Designing a minibinder against a bacterial PilZ domain-containing protein

Target sequence: MNMDERRDFVRLKKRIKVMYKVIVDRFASTAVPPNITYTDTLSGNGMTFMSAKKIDEGVKLDITFEIEDGKKQGIDTAGVVLGSKQLDGGEHEIRVKFTDIDEPQKDRLARYVMREQVKTKKK

Starting binder: GFERKINGVAVEVDGKPEPSVSYIIKDSKDSIVIESLVPVGSRTLKVVVEVKKNESFNNNVLPVEVEVDGKKVKLYIFEQQIPKPQ

Predicted complex (target, then binder):
């Protein structure tokens, strides 16, 4: 088990606004407006979010979101869809692994997830 | 819930992205018509695609491929999802 796997075990259940774009083969366009959704879970290596439609495993995404950790810069990363599950009510939960998040942002995200997890367990 | 609308078109000509595409979306009773102006060499081609309103957009995109003047024009028609207001 490597260091990244250990840091990535913590999954925060929190609703965070996410913008994403589906990346078509050999083509990326900043002119295409992003989809907007919310996470169900977030970790140092991935997220789950809600979609009205299924997104197939292997589909590549560009993802942007903000975390409330005192820093102003948002997090931008590529991701790949690992799978989807249709929920009661017909919406789909999409599971995504981040594929090119740089190490400072990954550290920033992992620390945020750990801190917020502690807050949610204080009752 | 999500609101969903067609809100983007990307184009490849003979497998190469064409960033200078403009388009108009015309809403009608049963369908949506997308008219795209695609530069090909020194010409601008008008590519018209009609999409039924019940069309499924797997992976938020509908690929459409046509051949015009011996060139393969591939359109990616994007459906944007935005959360409904509560």

Every structure and binding outcome here comes from prediction, and none has been measured.

1. Binder N58, in a loop, has no steady contact with the target. Is the N58K mutant expected to bind less well than the starting design? Result: No; better binding is predicted. K58 forms a salt bridge with target D56, and binder E79 gains one with target K53. Pairing opposite charges at this loop is the likely benefit. N58K becomes the current lead.

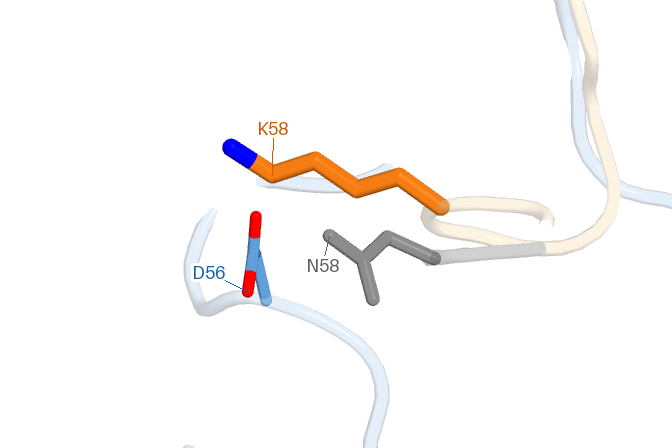
N58K beside target D56, with the old side chain gray, the new one orange and target residues blue, as in all the close-ups. The close-ups each come from a single predicted structure, whose polar contacts are dashed; the discussion ignores those that don't recur across predictions.

2. Binder V11, in strand 1, grazes target F27, and binder Y23, in strand 2, grazes target A31. What verdict would you give V11S with Y23F? Result: Unfavourable; predicted binding goes down. Neither new residue keeps a steady target contact. Serine suits a strand less well than valine, which may matter, but the two substitutions cannot be judged separately.

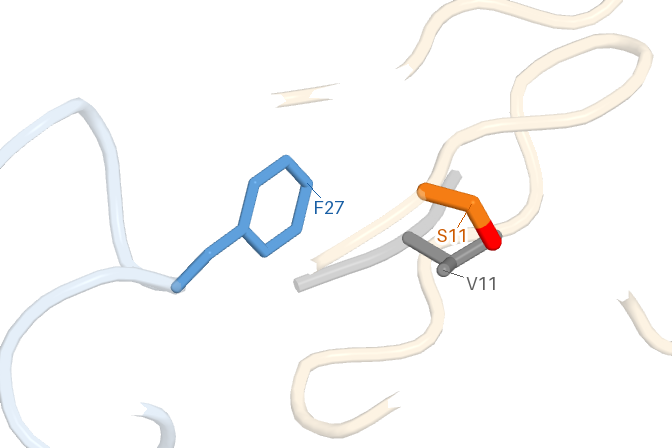
V11S with target F27.

3. Binder loop residue N59 packs against target I55, D56 and V59 and hydrogen-bonds to the backbone and side chain of D56. Statement: N59Q would impair recognition of the target. True? Result: True, recognition is predicted to suffer. Q59 keeps only the packing on target V59. The extra methylene probably carries the amide past its partners, and new packing of binder F78 and Q80 on target P33 does not compensate.

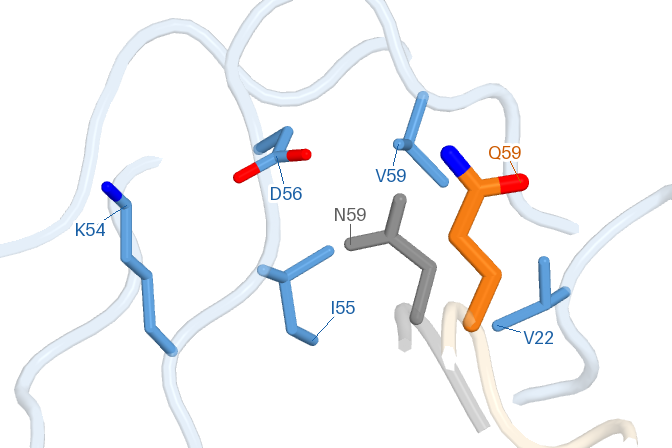
N59Q with target V22, K54, I55, D56 and V59.

4. Binder F2, in strand 1, rests against target T37, M50, S51, A52 and E91, while binder N59 hydrogen-bonds to target D56. Is F2W with N59V predicted to bind less well than the current lead? Result: Yes, far weaker binding is predicted. The mutant has no reliably placed complex. Tryptophan may overfill the F2 site, and valine lacks the amide that engages D56; either could be responsible.

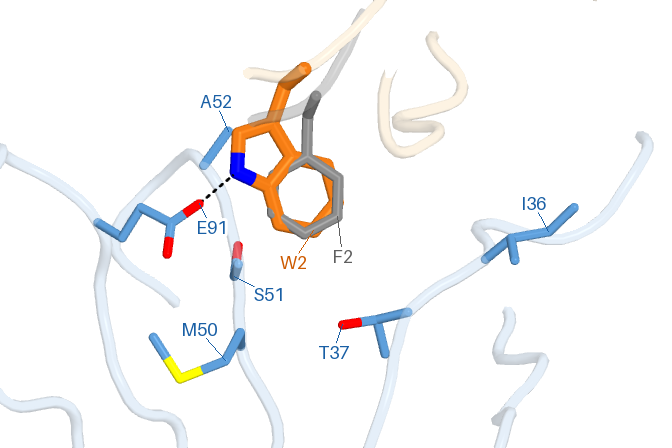
F2W with target I36, T37, M50, S51, A52 and E91.

5. Binder F78, in strand 6, covers target V24 and V32, and binder N59 again starts out bonded to target D56. What is your verdict on N59L with F78M? Result: Strongly unfavourable; predicted binding falls steeply. No dependable binding arrangement emerges. Leucine is close to asparagine in shape but has no side-chain hydrogen bonds to offer, and methionine replaces a flat ring with a flexible chain. Both may contribute.

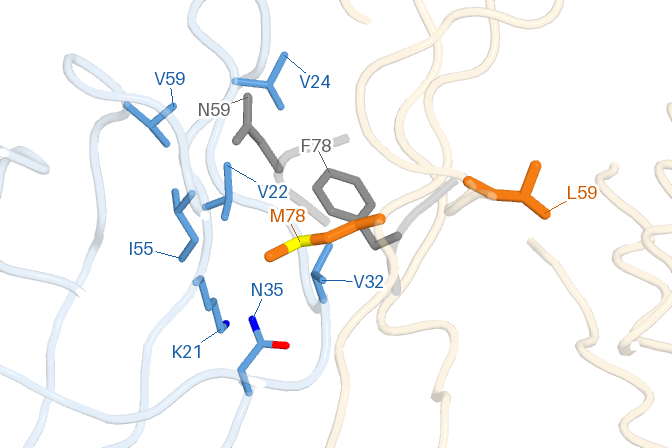
F78M and N59L, laid onto the earlier design's pose, with target K21, V22, V24, V32, N35, I55 and V59.

6. Binder P63, in strand 5, makes no lasting target contact. Statement: P63I would impair recognition. True? Result: True, the prediction is for poorer recognition. I63 also stays clear of the target, while binder Y76 picks up target D25 and A28, and binder F78 picks up A28. These added contacts do not explain the decline; proline may help set the binder's local shape.

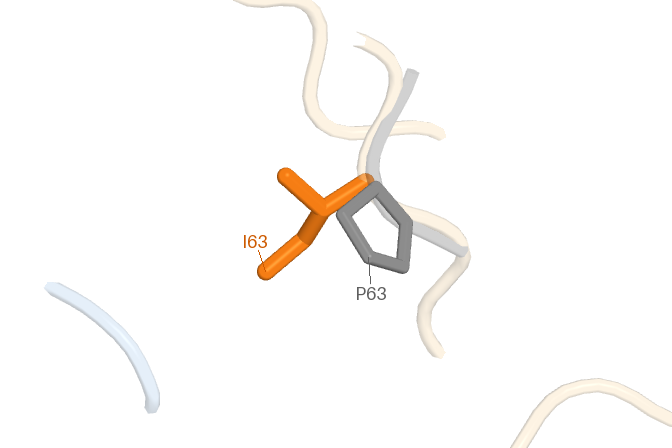
P63I, with no target residue close enough to be drawn.

7. In binder strand 6, Y76 lies against target V24 and F27, and F78 against target V24 and V32. Is weaker binding expected from Y76F with F78Q? Result: Yes, weaker binding is predicted. F76 keeps both partners, but Q78 holds only V32; binder Q80 gains target P33. A polar amide is probably a poor cover for the valines, although this pair does not isolate F78Q.

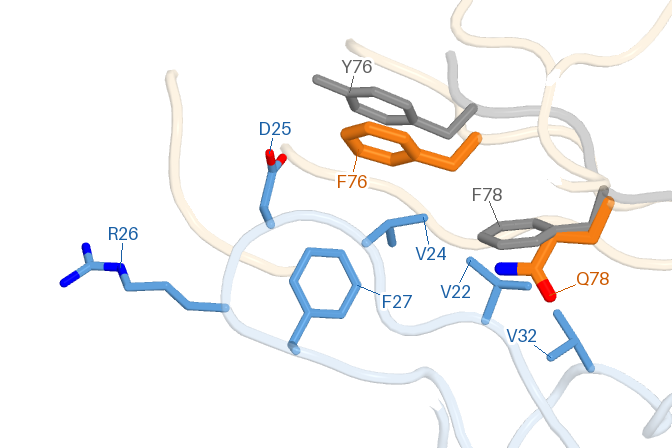
F78Q and Y76F with target V22, V24, D25, R26, F27 and V32.

8. Binder N60, in a loop, leans on target V22. How would you judge N60Q? Result: Neutral; predicted binding is about flat. Q60 packs on target Y20 and hydrogen-bonds to Y20 and target N35, while the salt bridge from binder E79 to target K53 disappears. Gains and losses may cancel. The current lead still carries only N58K.

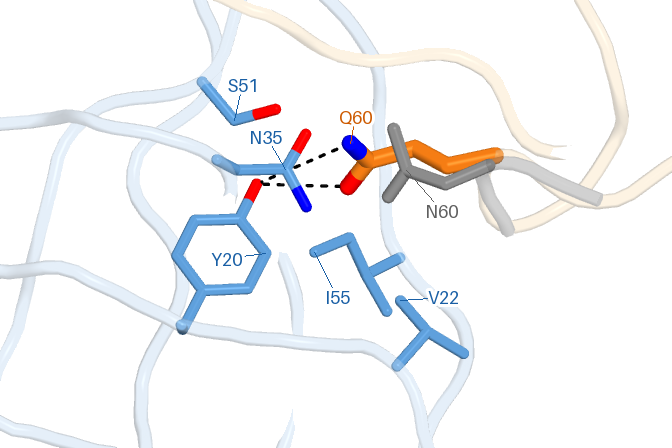
N60Q with target Y20, V22, N35, S51 and I55.

9. Consider binder N60 again, resting on target V22. Statement: N60D would impair recognition. True? Result: True, and the predicted impairment is large. D60 keeps V22, hydrogen-bonds to target N35 and forms a salt bridge with target K53, and binder Q81 gains a hydrogen bond to target Y20. These attractive contacts do not account for the outcome. Since neutral glutamine is tolerated, the cost may lie in stripping water from a charge beside V22.

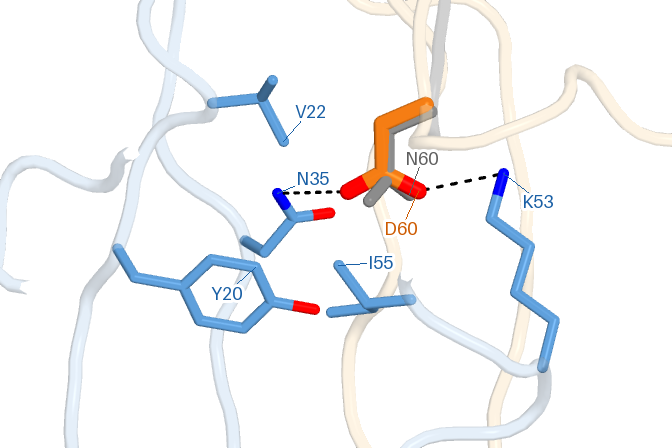
N60D with target Y20, V22, N35, K53 and I55.

10. Binder A10, in strand 1, sits against target F27, and binder loop residue F57 just brushes target K53. Is A10K with F57R predicted to bind less well than the current lead? Result: Yes, much weaker binding is expected. The binder finds no trustworthy position on the target. Lysine may crowd F27, and arginine may be repelled by K53, but their effects are not separated.

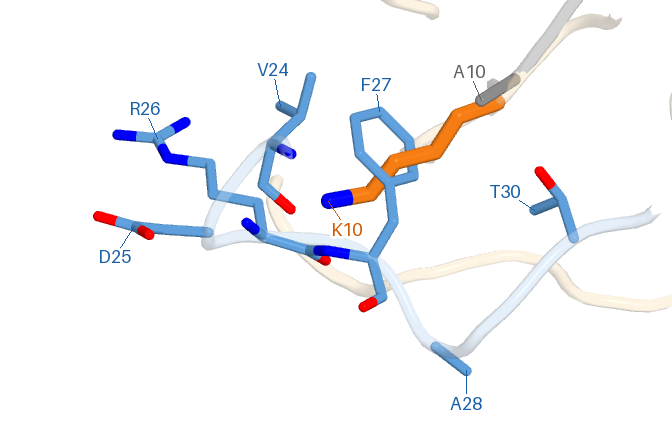
A10K, laid onto the earlier design's pose, with target V24, D25, R26, F27, A28 and T30.

11. Binder E79, in strand 6, forms a salt bridge with target K53. What verdict would you give E79W? Result: Very unfavourable; modelled binding drops sharply. The complex cannot be placed with confidence. Tryptophan removes the complementary charge, but N60Q loses the same bridge at little apparent cost, so the bulk of the indole ring probably matters too.

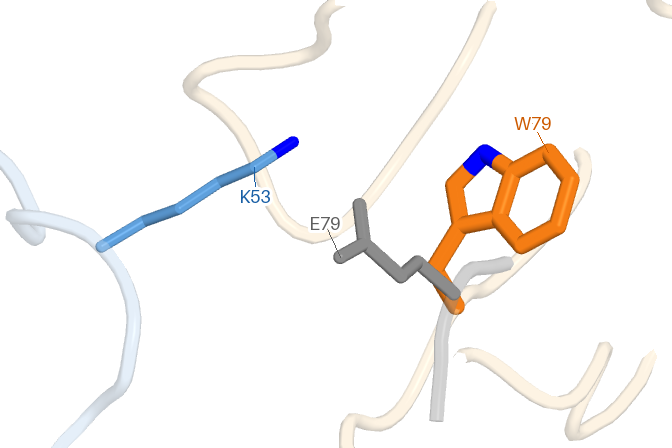
E79W, laid onto the earlier design's pose, with target K53.

12. Binder F57 lightly touches target K53, and binder P83, in strand 6, nestles against target I36 and Y38. Statement: F57H with P83L would impair recognition. True? Result: True, recognition is predicted to be severely impaired. No reliable complex is available to inspect. Both pairs that alter F57 fare poorly, raising the possibility that it supports its loop, though neither tests it alone.

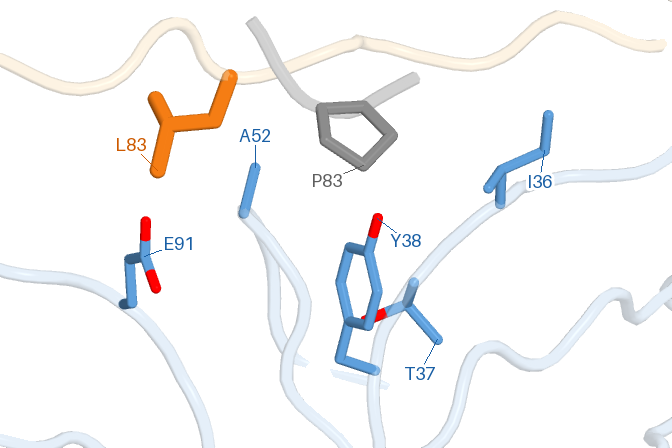
P83L, laid onto the earlier design's pose, with target I36, T37, Y38, A52 and E91.

13. Binder P19 lies in a loop, without steady target contact. Is P19G expected to bind less well than the current lead? Result: Yes, far weaker binding is predicted. G19 grazes target F27 and binder R4 now packs on target K53, which hardly explains so large a fall. Exchanging the most constrained residue for the most flexible may loosen the loop.

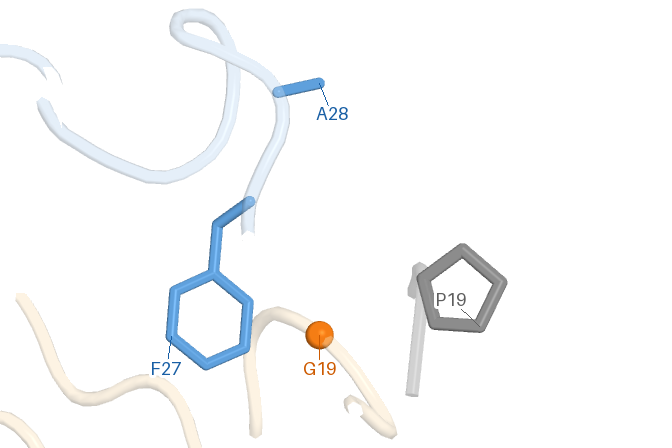
P19G with target F27 and A28.

14. Binder R4, in strand 1, holds its positive charge near target K53, and binder Y76 lies against target V24 and F27. What is your verdict on R4V with Y76F? Result: Favourable; predicted binding goes up. V4 just reaches target A52, and F76 packs on V24. Valine removes a likely repulsion and suits a strand, while phenylalanine keeps a ring on a hydrophobic surface. Neither substitution is tested alone, so the credit stays with the pair. Both join N58K in the current lead.

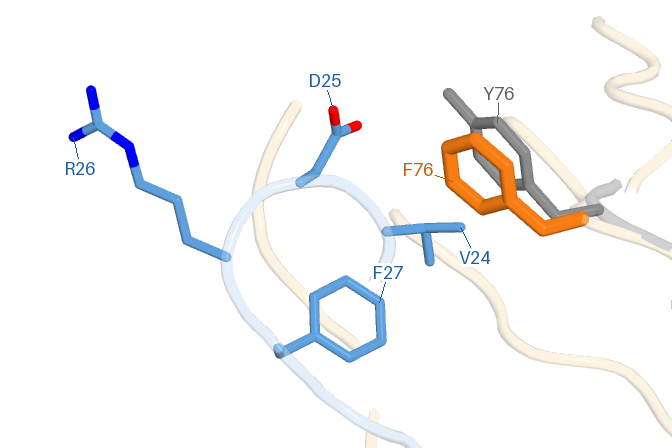
Y76F with target V24, D25, R26 and F27.

15. Binder A10 packs against target F27, while binder P39, in strand 3, has no steady target partner. Statement: A10G with P39R would impair recognition. True? Result: True, poorer recognition is predicted. G10 only skims F27, and R39 finds no partner. Binder E12 gains a salt bridge with target R26 and moves clear of target D25, but binder V61 and F76 leave target V24, with F76 shifting to F27. Lost hydrophobic packing may outweigh the better charge pairing, though either substitution could cause it.

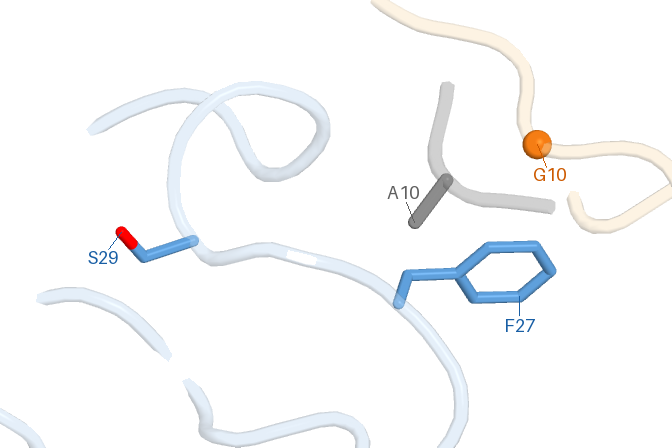
A10G with target F27 and S29.

16. Binder P83 rests on target I36 and Y38. Is P83F predicted to bind less well than the current lead? Result: No, comparable binding is expected. F83 packs on Y38 and makes a backbone hydrogen bond with I36. Binder P85 gains Y38 and binder E79 packs on target K53, but binder G1 loses its hydrogen bond to target E91 and binder F2 loses target T37. This looks like an even trade, and the current lead keeps P83.

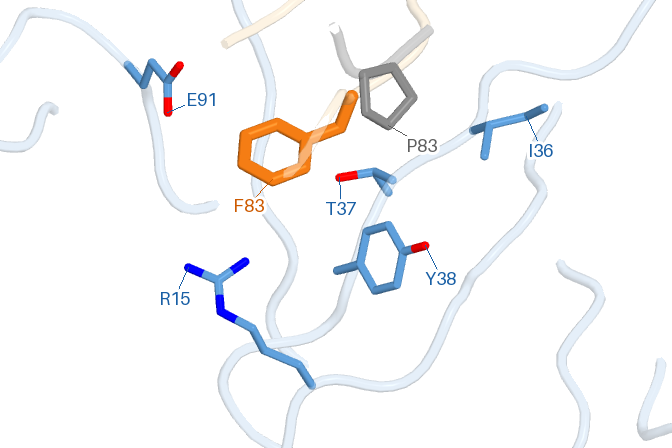
P83F with target R15, I36, T37, Y38 and E91.

17. Binder A10 meets target F27 with its methyl group, and binder P63 has no steady target contact. How would you judge A10G with P63I? Result: Unfavourable; predicted binding goes down. G10 again makes only glancing contact with F27, and I63 makes none that lasts. The missing methyl may count, but P63I alone is already unfavourable in an earlier lead, so A10G cannot be singled out.

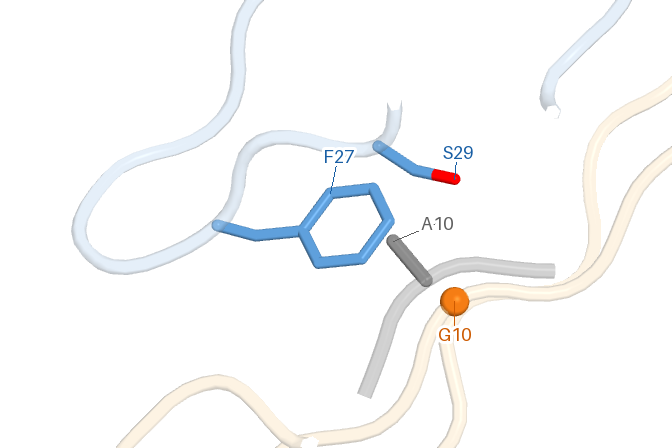
A10G with target F27 and S29.

18. Binder N7, in strand 1, brushes target P33. Binder Q81, in strand 6, hydrogen-bonds through its backbone to target N35 and I36, and also bonds to target S51 and the backbone of A52, against which it packs. Statement: N7F with Q81D would impair recognition. True? Result: True, with a large predicted loss. F7 packs on P33, and D81 keeps the backbone bonds but loses S51 and A52. Aspartate is shorter and lacks glutamine's amide donor, making it the likelier cause, although N7F is not excluded.

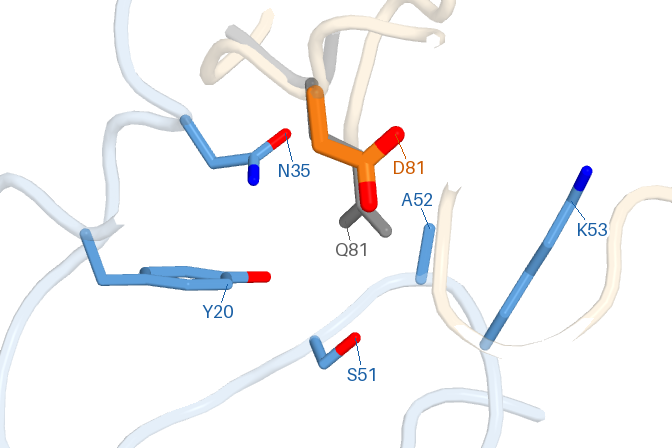
Q81D with target Y20, N35, S51, A52 and K53.

19. Binder V64, in strand 5, has no steady target contact. Is V64K expected to bind less well than the current lead? Result: Yes, much weaker binding is predicted. No credible docked arrangement appears, and interface contacts offer no explanation. Valine may support the binder's own fold in a way that a long, charged lysine cannot.

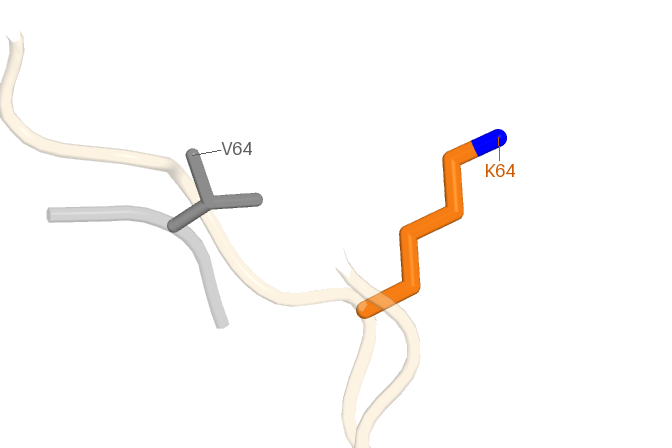
V64K, laid onto the earlier design's pose, with no target residue close enough to be drawn.

The best design overall is mutant 14, carrying R4V, N58K and Y76F. Its interface is modelled with confidence, and it is predicted to bind far better than the starting binder.

Final binder: GFEVKINGVAVEVDGKPEPSVSYIIKDSKDSIVIESLVPVGSRTLKVVVEVKKNESFKNNVLPVEVEVDGKKVKLFIFEQQIPKPQ

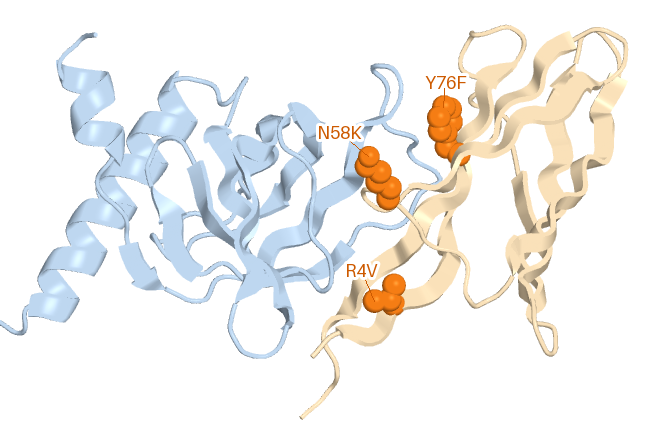
The whole final complex, with the target pale blue, the binder pale orange and the side chains that differ from the start as orange spheres.

What does this target want from a binder? The predictions favour a strand that pairs with target I36, with binder Q81 reaching target S51 and A52, and proline or phenylalanine at binder position 83 against target Y38. They favour hydrophobic cover elsewhere: binder F2 by target M50, binder V61 and F76 on target V24, binder F78 on target V24 and V32, and binder A10 against target F27. Several of these preferences rest on paired substitutions or modelled contacts alone.

Around target K53 and D56, the predictions favour complementary charges, with binder E79 facing K53 and binder K58 facing D56. Binder position 59 does best with asparagine's short amide, position 60 accepts either neutral amide, and an uncharged valine at position 4 belongs to the improved pair. The predictions argue against aspartate at binder position 60, tryptophan at 79 and, less certainly, aspartate at 81. They also favour leaving binder P19, P63 and V64 alone, since residues with no steady target contact may still hold the binding surface in shape.